The target, a CarD-like protein from Anaerofustis: MYKVDEIILYDTEGVCRISEITEKTFGGKKQKYYILNTVSKNSMTIYVPVDNEKQTSKMRKILSSDEIYKLIRNMPNEDLIWIENDGERKETYKQIIQSGDRRGLIKIIRTLHFQKEQLTKQGKKLHMSDEQFMKSAQKILHEEFSHVLKIEPNQVIPFIVNELKIEHAN

The starting design, an 84-residue minibinder: DDEADFFEIMQYFLNQLKRHLERNKDEDMDEEDFLEVIKRYSRNFEDILENFSDDDDDREFIEKILRYLFKRFKKAYKKYKKNQ

The site lay mostly on the target's strands, where F26, Y33, M44, I46, Y47 and P49 offered aromatic and aliphatic surface. Around them were polar and charged target residues, including E13, K29, N42, N52 and Q55. The binder met this surface mainly with its first two helices. All structures and binding outcomes described here were computed, and none was measured in an assay.

## Candidate 1: D47→N

Binder D47, in helix 2, formed a salt bridge with target K58 and lay against target Q55, to which its backbone hydrogen bonded. With asparagine, predicted affinity was essentially unchanged, and the starting design remained the running best. The amide still touched Q55 and found a hydrogen bond to target Y10, which may have offset the lost bonds. Binder N44 also moved its hydrogen bond from the backbone of target Y47 to that of T45.

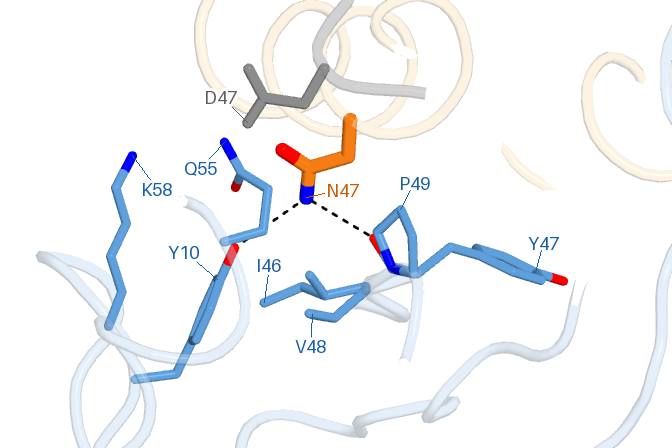
Binder D47→N, with the old side chain gray, the new one orange, and target residues including Y10, Q55 and K58 blue. Only one of the repeated predictions is pictured each time, with dashes for its possible hydrogen bonds; the discussion ignores those that don't recur across predictions.

## Candidate 2: R23→N/I48→G/F52→W

In binder helix 1, R23 hydrogen bonded to target N42. In helix 2, I48 sat against target F26, Y33 and Y47, and F52 against target F26, G27 and K29. Together the changes were predicted to destabilize the complex, and the binder could not be placed reliably. Stripping the side chain from position 48 was a plausible cause, though not separable from the others.

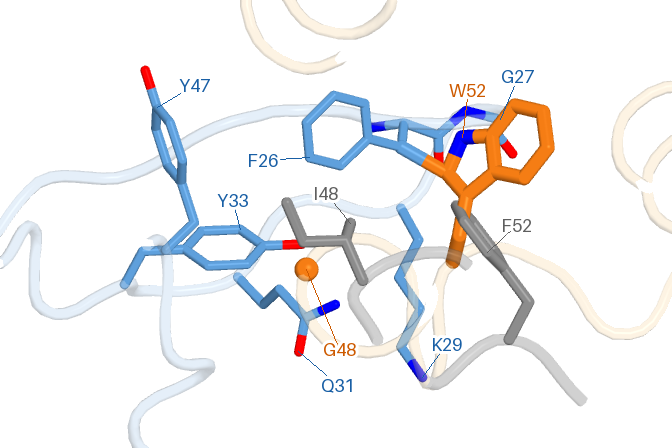
Binder F52→W and I48→G, with target F26, K29, Y33 and Y47.

## Candidate 3: N44→I/D47→A/F61→T

Binder N44, in helix 2, touched target I46 and Y47 and hydrogen bonded to the latter's backbone. Binder D47 engaged target Q55 and K58, while F61, in helix 3, only grazed target G27. Predicted affinity fell, and no trustworthy pose emerged. Neither isoleucine nor alanine can make side-chain hydrogen bonds, which may have contributed.

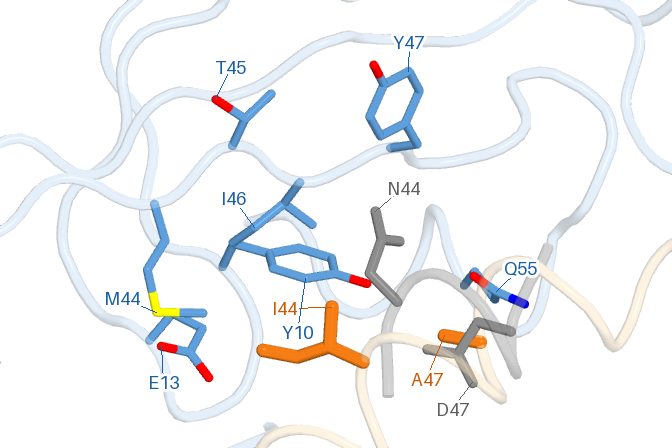
Binder N44→I and D47→A, with target I46, Y47 and Q55.

## Candidate 4: D58→F

Binder D58 reached from helix 3 to form a salt bridge with target K29. Phenylalanine there was expected to reduce affinity. The binding mode became uncertain, but trading a charge partner for a large, possibly exposed ring could explain the loss.

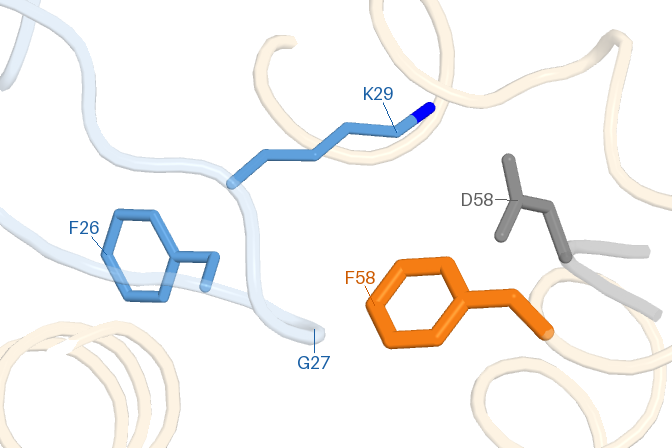
Binder D58→F laid onto the earlier design's pose, near target F26, G27 and K29.

## Candidate 5: R40→F

In helix 2, binder R40 paired with target E13 and rested on target M44. The change was predicted to destabilize the complex and left no dependable geometry. Arginine probably suited this spot by offering both an aliphatic stem for the methionine and a charge for the glutamate, which a phenyl ring cannot do.

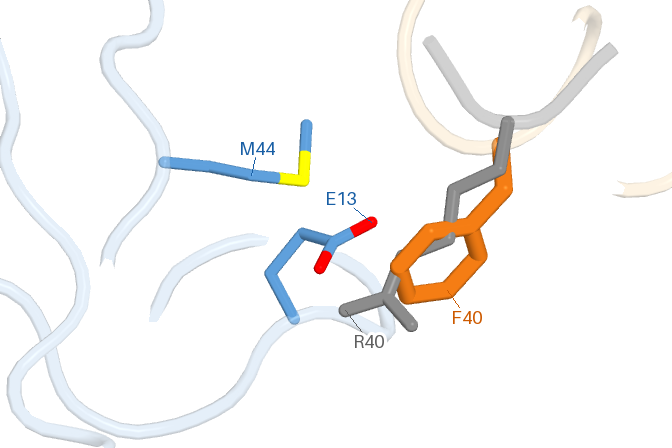
Binder R40→F laid onto the earlier design's pose, beside target E13 and M44.

## Candidate 6: N44→G/N51→D/F61→L

Binder N51, late in helix 2, touched target P49 and hydrogen bonded to target N52. It changed along with binder N44, bonded to the target Y47 backbone, and the peripheral F61. Predicted affinity dropped, with the interface unresolved. Glycine would remove the amide at position 44 and might loosen the helix, but the blame could not be assigned.

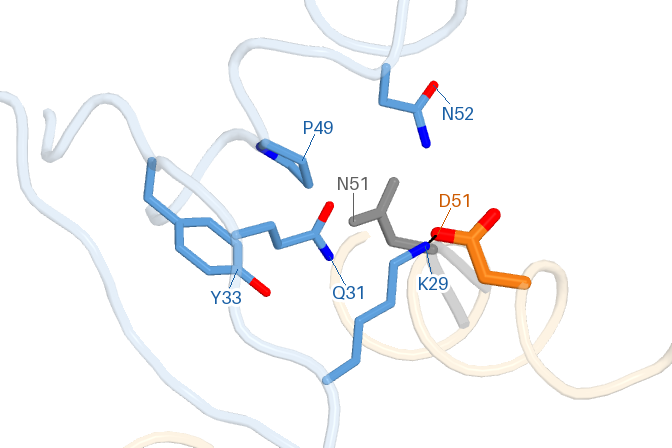
Binder N51→D, with target Q31, P49 and N52.

## Candidate 7: I48→E

This candidate changed only binder I48, which lay against the rings of target F26, Y33 and Y47. Glutamate was expected to reduce affinity. There was no reliable pose to inspect, but the likely cost was taking a carboxylate out of water and into an aromatic patch.

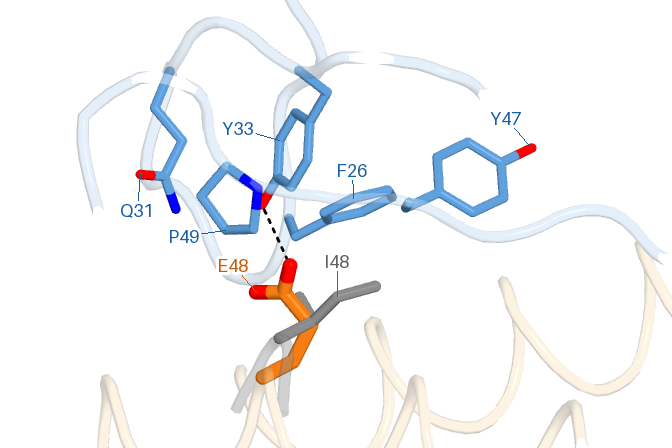
Binder I48→E, with target F26, Y33 and Y47.

## Candidate 8: F6→M/N51→D/F52→G

Binder F6, in helix 1, and F52 both leaned on target F26, while binder N51 met target P49 and N52. The combination was predicted to destabilize the complex, and the binder's placement was doubtful. Removing both rings may have left target F26 poorly covered, although the new aspartate could also have mattered.

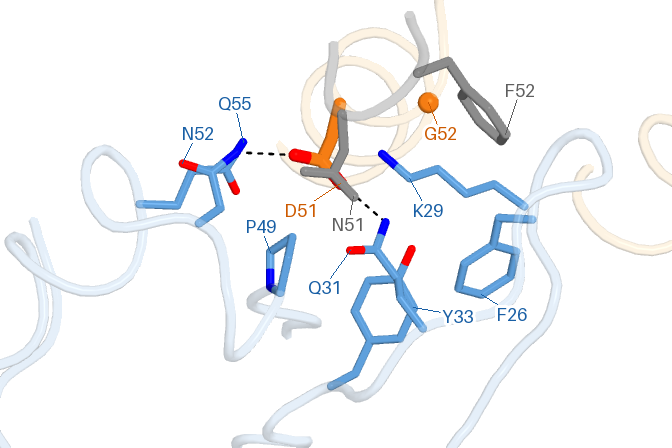
Binder N51→D and F52→G, with target F26, K29, P49 and N52.

## Candidate 9: R23→Q/R40→I/N51→W

Binder R23, R40 and N51 made polar contacts with target N42, E13 and N52, respectively. Predicted affinity fell when they were replaced, and no convincing arrangement was found. As in candidate 5, position 40 could no longer form its salt bridge, which was one possible cause.

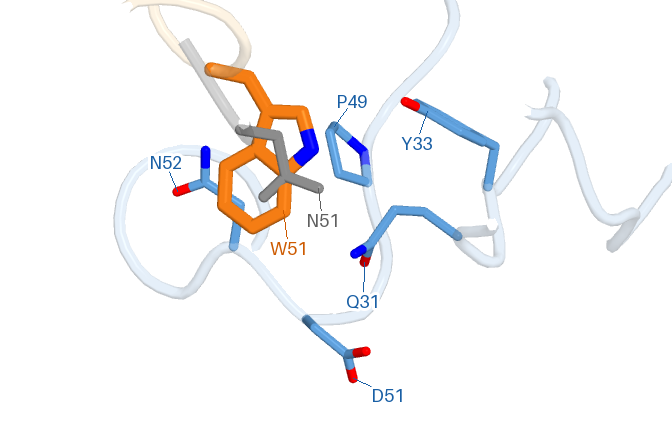
Binder N51→W, with target Q31, Y33, P49 and N52.

## Candidate 10: I9→A/R40→Q/Y41→F

Binder I9, in helix 1, touched target F26 and Y47. In helix 2, R40 and Y41 both contacted target M44, with R40 also bridging to target E13. These changes were expected to reduce affinity, so the starting design was still the running best. The new contacts could not be read with confidence, though less bulk at position 9 or the missing charge at 40 might have been responsible.

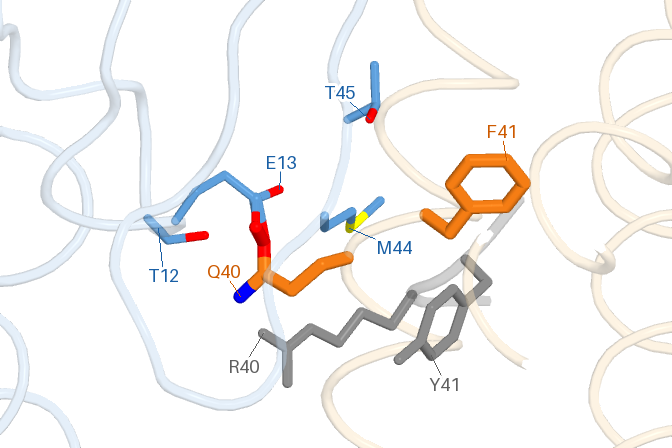
Binder R40→Q and Y41→F, with target E13 and M44.

## Candidate 11: Y12→F

Binder Y12, in helix 1, hydrogen bonded to target T45 and lay against both T45 and Y47. Without its hydroxyl, predicted affinity rose sharply, and this candidate became the running best.

F12 kept the contact with target Y47 but exchanged T45 for F26. A likely reading is that the hydroxyl had held the ring toward a polar partner, and its removal let the ring settle against the target's aromatic surface with no polar group to bury. The gain came even though binder E50 lost its salt bridge with target K54.

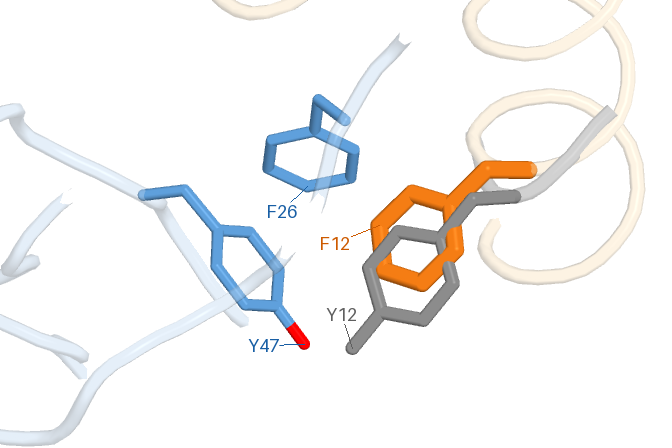
Binder Y12→F, with the old binder laid onto the new pose, beside target F26 and Y47.

## Candidate 12: H20→F/Y41→F/F52→L

In the design carrying F12, binder H20 of helix 1 touched target N42 and hydrogen bonded to the target S43 backbone. Binder Y41 lay on target M44, and binder F52 on target F26 and K29. The changes were predicted to stabilize the complex, and all were carried forward in the new running best.

F20 gave up the hydrogen bond but stayed against target N42, and F41 stayed on target M44. L52 kept its neighbors and added a hydrogen bond from its backbone to target K29. Elsewhere, binder E32 reached target M128, while binder I48 left target P49. Less polar side chains at 20 and 41 may have been cheaper to bury, but no single change could be credited.

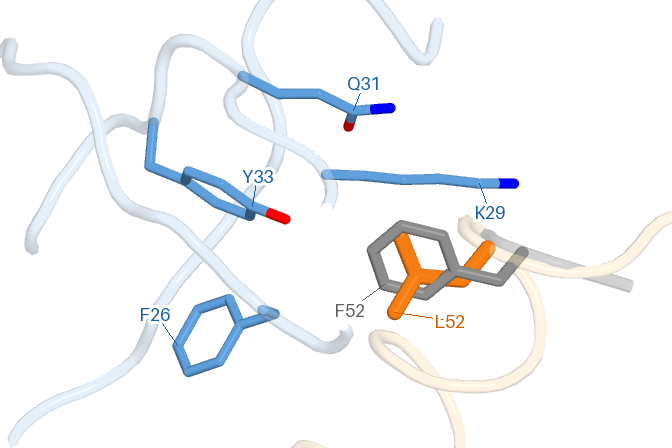
Binder F52→L, with target F26, K29, Q31 and Y33.

## Candidate 13: I48→V/N51→H/D58→T

In this running best, binder I48 spanned target F26, Y33 and Y47, and binder N51 touched target P49 and hydrogen bonded to Q31 and N52. Binder D58 no longer had a consistent partner. Predicted affinity declined. H51 preserved the hydrogen bonds and T58 remained disengaged, but V48 reached only target F26, making the shorter side chain the leading suspect.

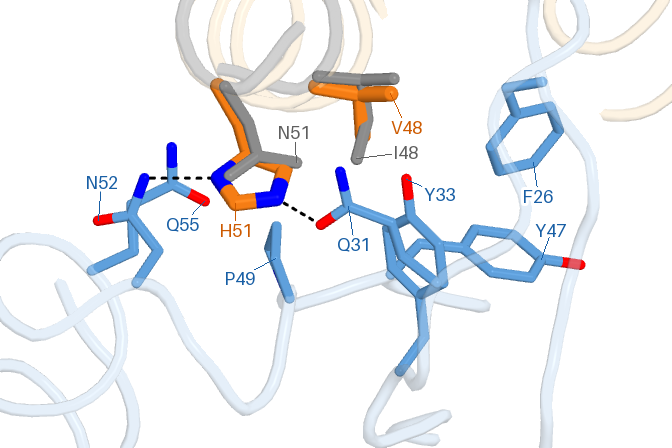
Binder N51→H and I48→V, with target F26, Q31, Y33, Y47 and N52.

## Candidate 14: N51→F

Here binder N51, the hydrogen-bonding partner of target Q31 and N52, changed alone. Predicted affinity held about level, and the change was not kept. The ring lay across target Q31, P49, D51 and N52, so added packing may have balanced the lost hydrogen bonds. Binder I48 meanwhile traded target F26 for P49.

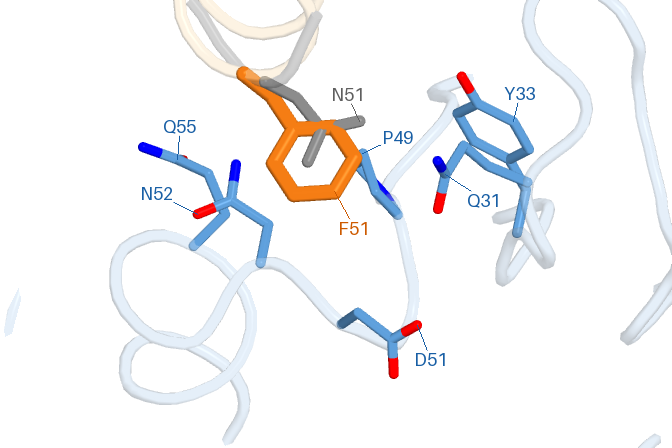
Binder N51→F, with target Q31, P49, D51 and N52.

## Candidate 15: Q16→E/R40→K/I48→T

Binder Q16, in helix 1, hydrogen bonded to target Y47, while binder R40 engaged target E13 and M44 and binder I48 covered the aromatic patch. The set was expected to reduce affinity. E16 and K40 retained those contacts, but the lysine sat near the like charge of target K139, and T48 lost target Y33 and Y47. Either repulsion or poorer packing could have contributed.

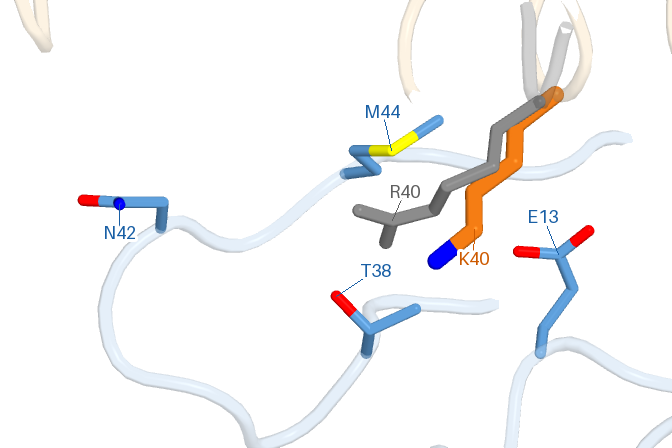
Binder R40→K, with target E13, T38, N42 and M44.

## Candidate 16: I48→W

Tryptophan replaced binder I48 against target F26, Y33 and Y47. It was predicted to destabilize the complex severely. The indole touched F26 and Y33 and hydrogen bonded to Y33, but missed Y47, and binder F13 and Q16 lost that target tyrosine too. The bulky ring probably pushed helix 1 away from it.

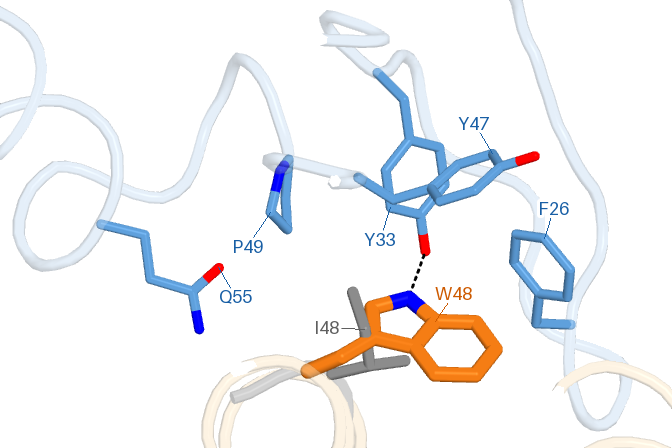
Binder I48→W, with target F26, Y33 and Y47.

## Candidate 17: E27→D/D47→Y/I48→F

Binder E27, in a loop, formed a salt bridge with target K41. Binder D47 contacted target Q55, and binder I48 the aromatic patch. Predicted affinity fell steeply.

D27 hydrogen bonded to target N42 instead, the new tyrosine reached target D11, K58 and Q98, and F48 kept the isoleucine's partners. However, target Y47 lost its contact with binder F13 and its backbone bond to binder N44, and binder L52 left target F26. Extra bulk in helix 2 may have unseated these neighbors, though the changes were not tested separately.

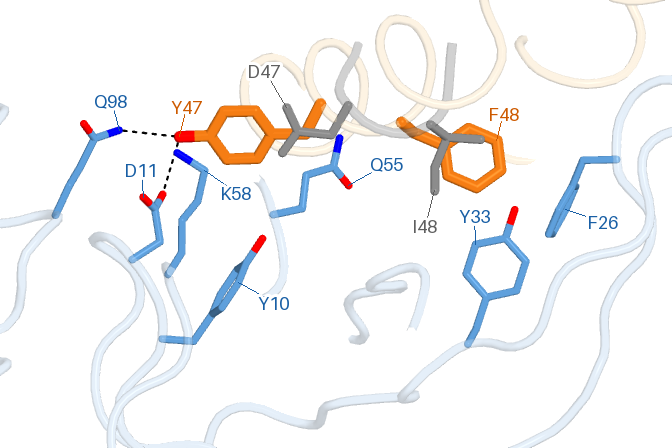
Binder D47→Y and I48→F, with target D11, F26, Y33, K58 and Q98.

## The final design

The best design overall was candidate 12, carrying Y12→F/H20→F/Y41→F/F52→L. Its predicted affinity was far above that of the start, and its interface was modelled with confidence.

Its sequence: DDEADFFEIMQFFLNQLKRFLERNKDEDMDEEDFLEVIKRFSRNFEDILENLSDDDDDREFIEKILRYLFKRFKKAYKKYKKNQ

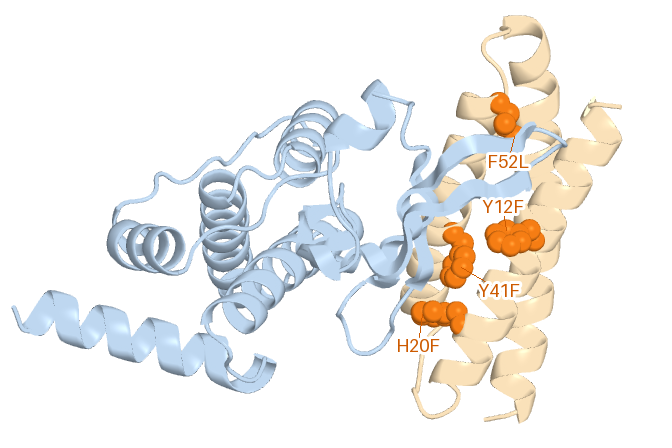
The whole final complex, with the target pale blue, the binder pale orange, and side chains that differ from the start as orange spheres.

## What this target wants from a binder

The predictions favored nonpolar side chains over target F26, Y33 and Y47, supplied by binder I9, F12, F13, I48 and L52. The clearest preference was for phenylalanine over tyrosine at binder position 12. At 48 they favored isoleucine: every candidate with a smaller, polar or aromatic residue there fared worse, although only glutamate and tryptophan were tested alone. Binder F20, F41 and L52 were favored as a group.

Around that core, the predictions favored keeping binder R40 against target E13 and M44 and, less certainly, the amide of binder N44 against the target's backbone. Binder positions 47 and 51 were more forgiving, accepting asparagine and phenylalanine, respectively, with little predicted effect. The things to avoid were a charge in the aromatic patch, an uncharged residue facing target E13, and bulk that gained local contacts while drawing the binder's other side chains off target Y47.